# Fitting a minibinder to a DUF3293 domain

How can a small protein satisfy the backbone of an exposed strand while also fitting a neighboring helix that mixes charged and greasy side chains? That is the problem posed by this site on a DUF3293 domain-containing protein from Verrucomicrobiaceae. Every structure and binding effect described here is computed rather than measured.

Target sequence: MVIPQEYLTTVFQIPGAFTAFPPSFAIITAWNPMDRPATRRENDLADEALRRSLELRQLPYLRVTGCSPDLSHREPGWGARLSKPEAIRLGKRFGQRAIWWVENDELILVMCEDGNETPLGSFQLRVRRTS

Starting minibinder, 72 residues: MTEEQIRIISKLTGSDAPVERVELKRSYDEESGKYNEYFIIITEDGWTHVFKKKKLSEESIKVLEEVKEELQ

Folding the sequences together gives this model.
């Protein structure tokens, strides 16, 4: 399977001036399942459903928006402190081909179907702060 | 916030970030078929931390209620 270029160049908008990141966490979106454009309303409902799933599981979470490098394409998502297998299962539940795994600043793209991992270097170098 | 409140909340969250706000939320859990109360702790680094109230110690509940009132 060919990994879309968009996955390889993603940057992440995170609220606040400073975030101390835990040793490991996942980034998951619910937008545009199966890589098909959905309506804004459908995406907003899926996004809230993902947030509620994290909340009911008592998992710490953070707003994280995946973006093209020029910030012209944006997909709201959530950083969450959960295990990698749980992150994969949650990504699958929301129809996602991939989730992001961050471990000690290493950003890793994880394909949900087969668990294939693609290391992408430093997560913090891809962070964009919103003020 | 007192040093003791800070210590207790930091131990709960595993975070040293200052607390921005504490909320108490009642939410229906469809899997359990019950309403549960959750403390929601938002830290200034943007993280949201969630704790089911009935699984917390009395000390933690008291602190969270005090901080919730103090901050809003």
């Amino acid at each position: 399977m060919v990994i879309p270029q968009e996955y390889l160049t993603t940057v992440f908008q995170i609220p606040g001036a400073f975030t101390a990141f835990p040793p490991s966490f996942a980034i998951i979106t619910a937008w545009n399942p199966m890589d098909r454009p959905a309506t804004r309303r459908e995406n907003d409902l899926a996004d809230e459903a993902l947030r509620r799933s994290l909340e009911l599981r008592q998992l710490p979470y953070l707003r994280v928006t995946g973006c093209s490098p020029d910030l012209s394409h944006r997909e709201p998502g959530w950083g969450a402190r959960l295990s990698k297998p749980e992150a994969i299962r949650l990504g699958k539940r929301f129809g996602q081909r991939a989730i992001w795994w961050v471990e000690n600043d290493e950003l890793i793209l994880v394909m949900c179907e087969d668990g294939n991992e693609t290391p992408l270097g430093s997560f913090q170098l891809r962070v964009r702060r919103t003020s | 916030m007192t040093e003791e409140q800070i210590r207790i909340i930091s131990k709960l969250t595993g975070s040293d970030a200052p607390v921005e706000r504490v909320e108490l939320k009642r939410s229906y859990d469809e899997e359990s078929g019950k309403y549960n109360e959750y403390f929601i702790i938002i830290t200034e680094d943007g993280w949201t931390h969630v704790f089911k109230k009935k699984k917390l110690s009395e000390e933690s509940i008291k602190v969270l209620e005090e901080v919730k009132e103090e901050l809003q």

Initially, the binder's third strand pairs with the backbone of target Y61, while binder W47 lies against target P22, P60, Y61, L62, G79 and R81. The binder's first two strands meet the target helix around R52, E55 and L56. Each mutant makes one replacement in the working design, the best binder so far, and is compared with it.

## The third strand

Binder G46 only grazes target Y61 and L62. What does G46->N do to binding?

Prediction: It leaves binding about unchanged, so glycine stays. Asparagine hydrogen-bonds to target T19 and the backbone of target P15 and F18, but binder D45 loses its backbone bond to target T19. The gains and the loss may cancel.

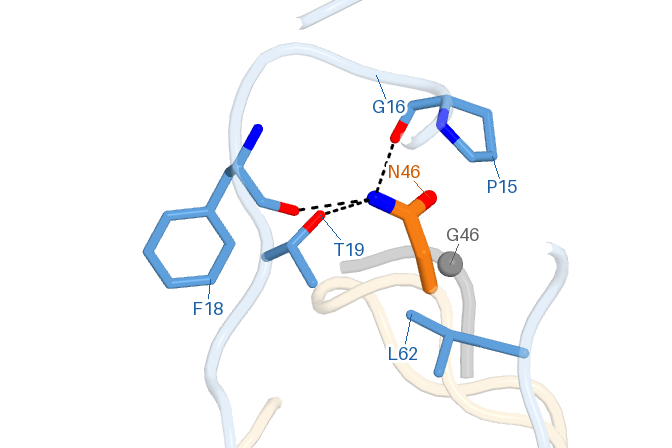
G46->N near target P15, F18 and T19, with the old residue gray, the new one orange and target residues blue. Throughout, dashed lines are the polar contacts of just the one model drawn; the discussion ignores those that don't recur across predictions.

Binder F51 makes only marginal contact with target Q58. Where does the F51->V mutant stand relative to the working design?

Prediction: Behind it. Valine also just brushes target Q58, while other contacts slip, including the bond from the backbone of binder Y28 to target R52. The large ring may support the binder's own fold.

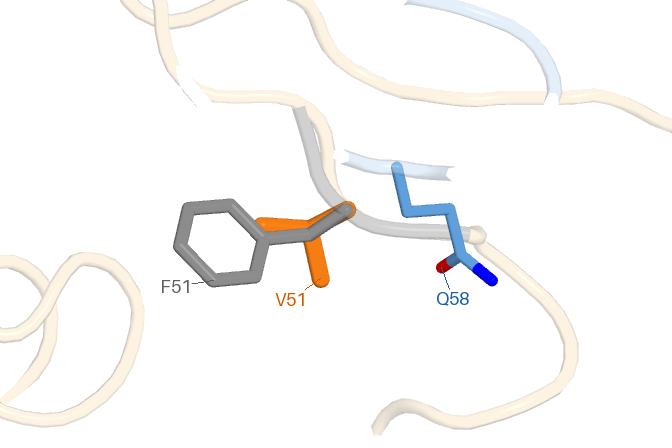
F51->V beside target Q58.

Binder T48 rests against target Y61, and their backbones share a hydrogen bond. With T48->L, does the binder become less sticky?

Prediction: Yes, far less sticky. No reliable bound arrangement emerges, so there are no new contacts to interpret. A bulkier, wholly nonpolar side chain may interfere with strand pairing.

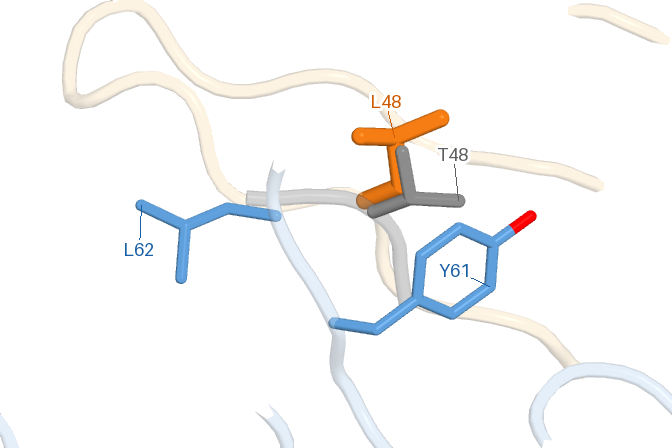
T48->L beside target Y61 and L62.

Would T48->N, at the same contact with target Y61, make the binder better?

Prediction: Probably, yes, and this mutant becomes the working design. Asparagine keeps the pairing and packing and adds a hydrogen bond to the backbone of target Y61. Binder V50 also reaches that tyrosine, although binder W47 loses target G79. The short amide plausibly reinforces the pairing by satisfying another backbone group.

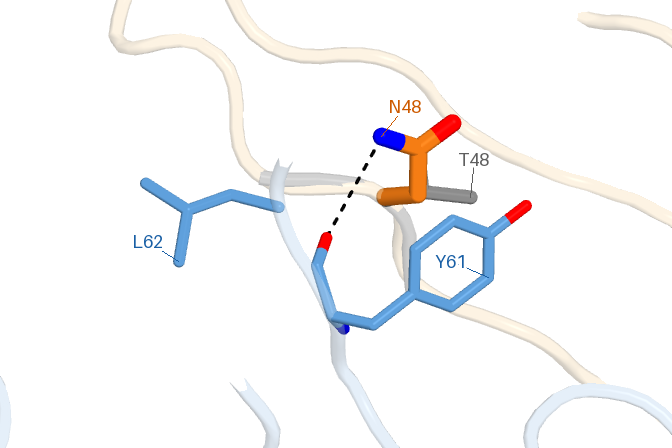
T48->N beside target Y61 and L62.

## Around target L56 and Q58, and the binder's second helix

Binder K52, on the third strand, hydrogen-bonds through its backbone to target Q58. Is K52->Y expected to increase affinity?

Prediction: No; a decrease is expected. Tyrosine lies against target Q58, but the hydrogen bond disappears, and binder Y38 shifts from target L56 and Q58 to E55. The ring's packing seems a poor trade for the original geometry.

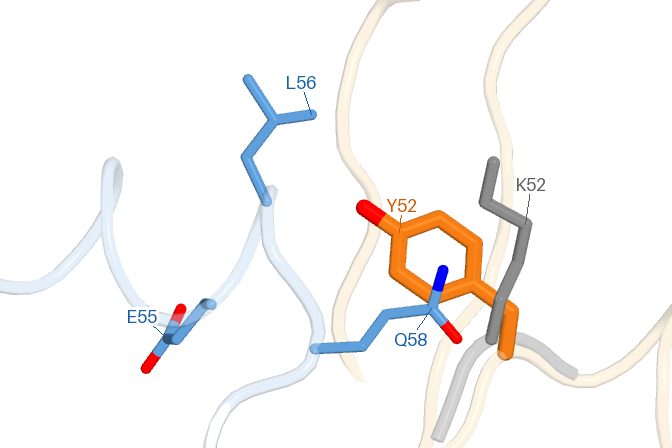
K52->Y near target E55, L56 and Q58.

Binder E70, in the second helix, has no lasting contact with the target. Up, down, or flat: binding after E70->Q?

Prediction: Flat, and glutamate stays. Glutamine finds no partner either, so this charge is probably too remote to matter.

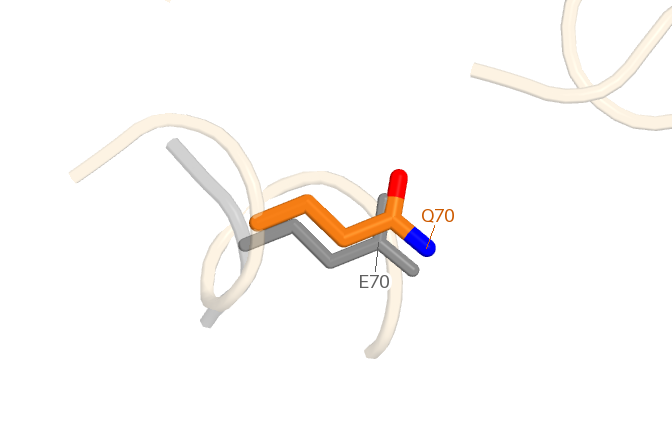
E70->Q, with no target residue close enough to draw.

Binder D29, on the first strand, lightly brushes target L56. What does D29->E do to binding?

Prediction: It greatly impairs binding. Glutamate makes no stable target contact, and binder K25 stops packing against target E55. These small contact changes do not explain so large a penalty.

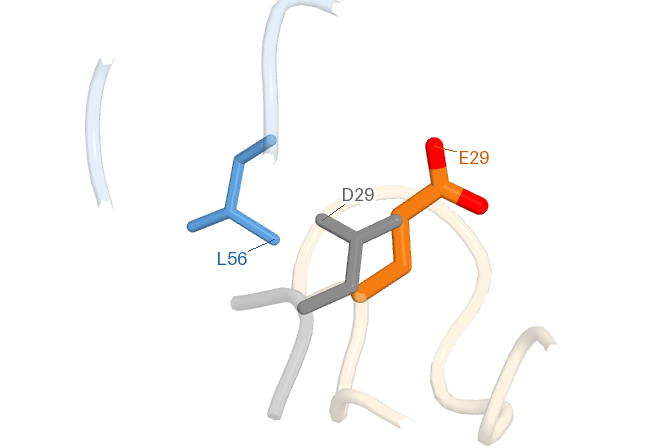
D29->E near target L56.

Binder K52 still offers its backbone to target Q58. Where does K52->R, which preserves the charge, stand against the working design?

Prediction: Behind it. Arginine keeps that bond, packs against target Q58 and bonds to the backbone of target L56. However, packing is lost between binder K25 and target E55, and between binder Y38 and target Q58. Tyrosine causes these losses too, suggesting that larger side chains here disturb neighboring contacts.

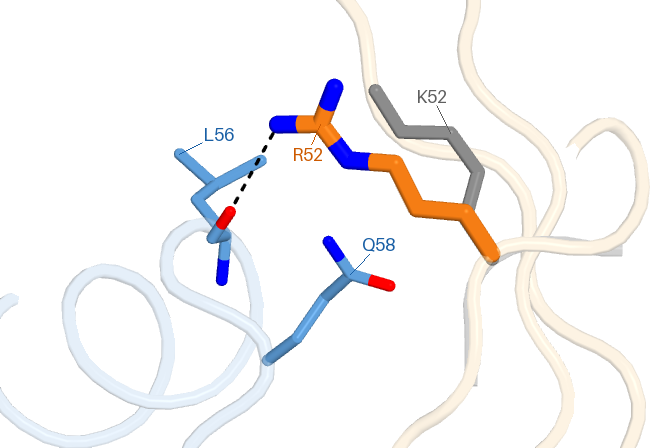
K52->R near target L56 and Q58.

Binder F51 sits on the third strand, just within reach of target Q58. With F51->E, does the binder become less sticky?

Prediction: Yes, much less sticky. Glutamate holds no target contact, and binder Y38 exchanges target L56 and Q58 for E55. Together with the valine result, this suggests a structural role for the ring: shrinking it hurts, and substituting a charge hurts more.

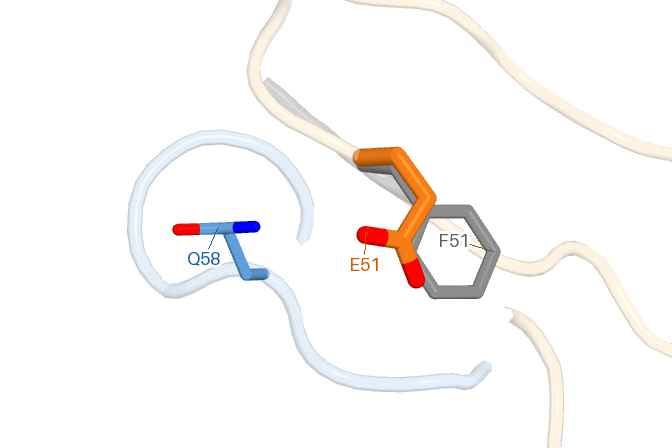
F51->E near target Q58.

## The loop and the start of the third strand

Binder D45, in the loop, leans on target F18 and bonds through its backbone to target T19. Would D45->M make the binder better?

Prediction: Probably not; it looks far worse. The binder can no longer be placed on the target with confidence. Aspartate often stabilizes tight turns, and methionine may fail to hold this loop in shape.

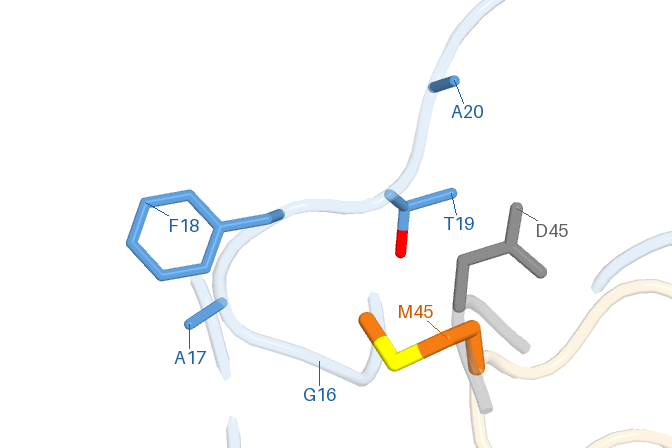
D45->M beside the target segment from G16 to A20.

Binder G46 has only glancing contact with target Y61 and L62. Is G46->A expected to increase affinity?

Prediction: No; a large decrease is expected. Alanine touches target P15 and binder W47 regains target G79, so the contacts do not explain the drop. The position may need a backbone conformation that glycine and asparagine adopt more readily than alanine.

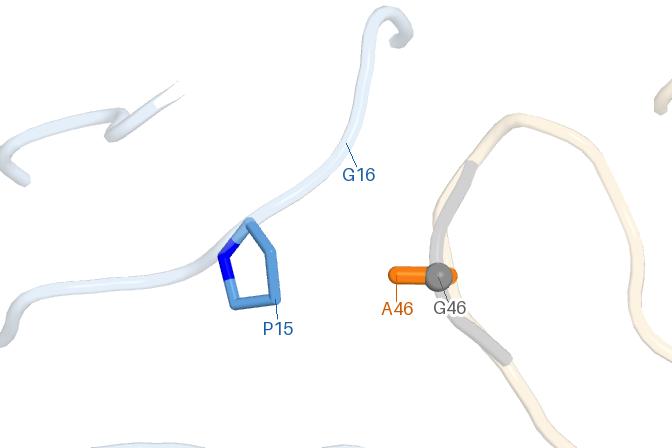
G46->A near target P15 and G16.

Binder N48 packs against target Y61 and bonds to its backbone through both main chain and side chain. Up, down, or flat: binding after N48->E?

Prediction: Sharply down, with no dependable model of the complex. Glutamate is longer and charged, and its side chain cannot donate a hydrogen bond. Threonine and asparagine can, whereas leucine cannot, so a compact donor appears to suit this position.

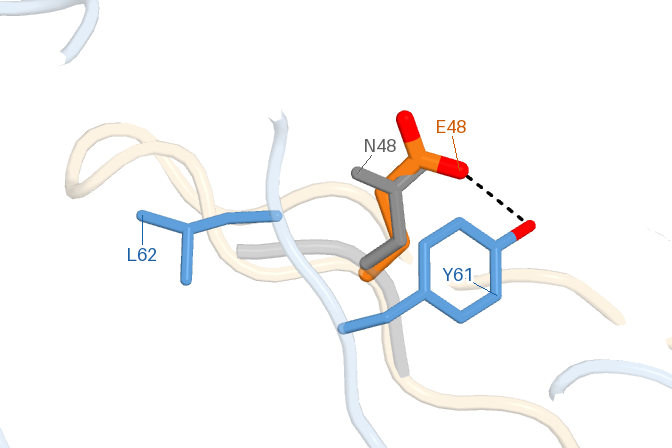
N48->E beside target Y61 and L62.

## The sheet facing the target helix

Binder Y28, on the first strand, now only skims target L56. What does Y28->L do to binding?

Prediction: It impairs binding. Leucine has no persistent target contact, binder K25 loses its packing against target E55, and binder Y38 moves toward that glutamate. The aromatic ring may help indirectly by positioning the sheet.

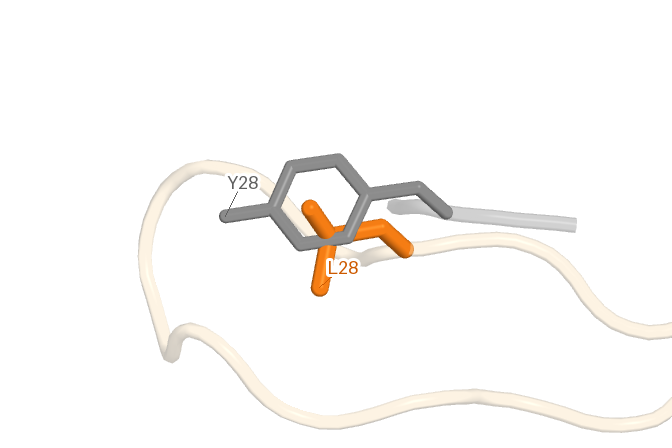
Y28->L, with no target residue near enough to show.

Binder K25, also on the first strand, forms a salt bridge with target E55 and packs against it, but lies near the like charge of target R51. Where does K25->H stand against the working design?

Prediction: Behind it. Histidine keeps none of these contacts. Being shorter and mostly neutral, it probably sacrifices more with the salt bridge than it recovers by easing repulsion.

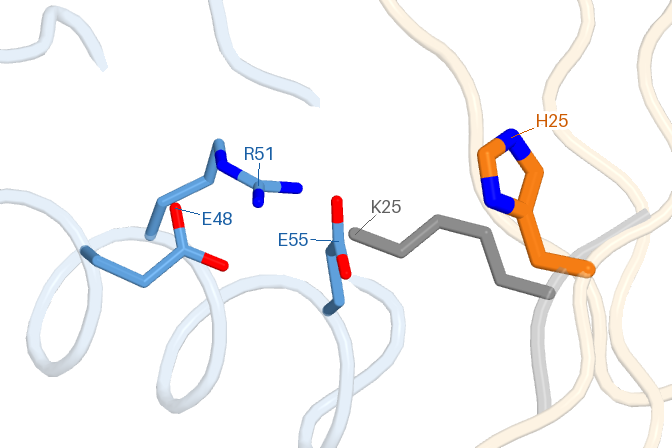
K25->H near target E48, R51 and E55.

Binder N36, on the second strand, has no consistent partner on the target. With N36->V, does the binder become less sticky?

Prediction: No, it becomes stickier, and V36 joins N48 in the working design. Valine and binder D29 both settle against target L56, and binder S27 meets target R52. Binder Y38 leaves target L56 and Q58 and hydrogen-bonds to target E55. Valine favors strands and offers a nonpolar surface to the leucine, and either property could contribute.

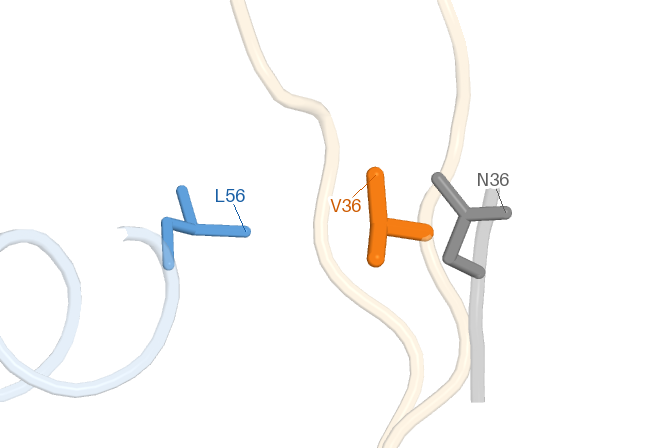
N36->V beside target L56.

Binder V50, on the third strand, nestles among target E55, Q58 and Y61. Would V50->P make the binder better?

Prediction: Probably not; it looks about unchanged, and valine stays. Proline keeps target E55 and Q58 and trades Y61 for L59. Binder E31 gains a salt bridge to target R57 and binder Y38 regains target L56, while binder K25 loses its packing against target E55. These changes may balance.

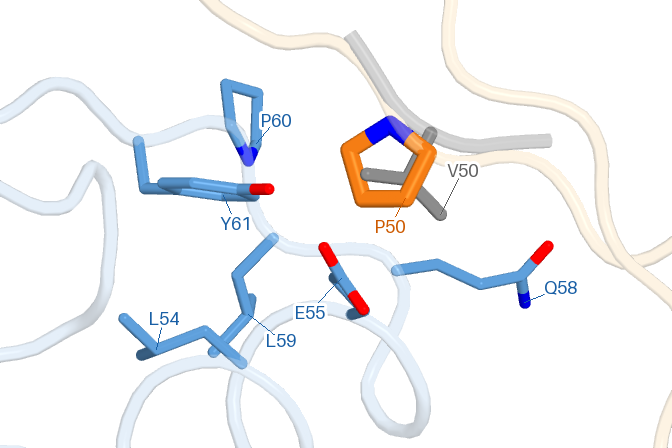
V50->P among target E55, Q58, L59 and Y61.

Binder I40, on the second strand, presses against target E55. Is I40->V expected to increase affinity?

Prediction: No; little change is expected, and isoleucine stays. Valine only grazes target E55 and Y61, suggesting that the extra methyl group contributes little.

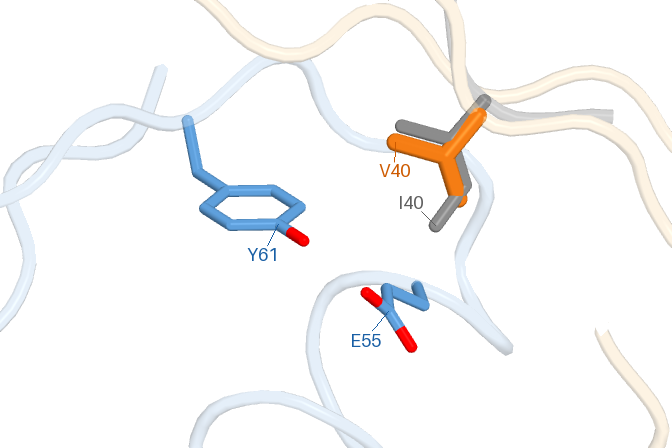
I40->V near target E55 and Y61.

## The whole interface

The best design carries T48->N + N36->V. It is predicted to bind far better than the starting design, and its interface is modelled with confidence.

Final sequence: MTEEQIRIISKLTGSDAPVERVELKRSYDEESGKYVEYFIIITEDGWNHVFKKKKLSEESIKVLEEVKEELQ

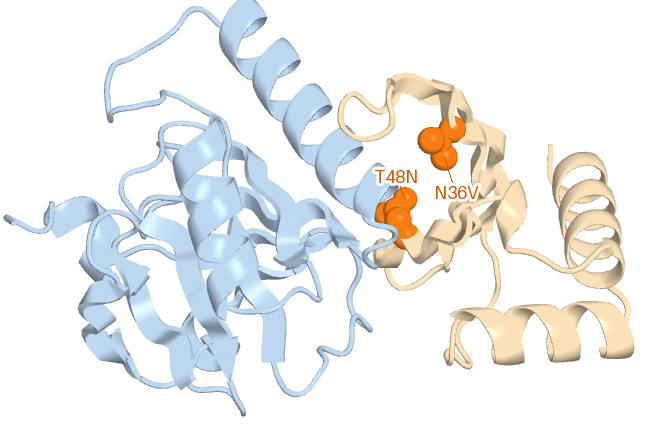
The final complex, with the target pale blue, the binder pale orange and the side chains from T48->N + N36->V as orange spheres.

Along the target strand, the predictions favor backbone pairing with target Y61, supported by a compact hydrogen-bond donor at binder position 48, where asparagine is the best residue tried. Binder W47 provides broad aromatic packing next door, although no mutant tests it. Along the target helix, they favor a small nonpolar side chain at binder position 36 against target L56, and lysine at binder position 25 reaching target E55. Binder positions 40 and 50 tolerate the nonpolar alternatives tried.

The predictions also favor keeping the binder's D45 and K52, glycine or asparagine at 46, and Y28, D29 and F51, which matter more than their sparse contacts suggest. The binder replacements most clearly to avoid are leucine or glutamate at 48, methionine at 45, alanine at 46, and glutamate at 29 or 51.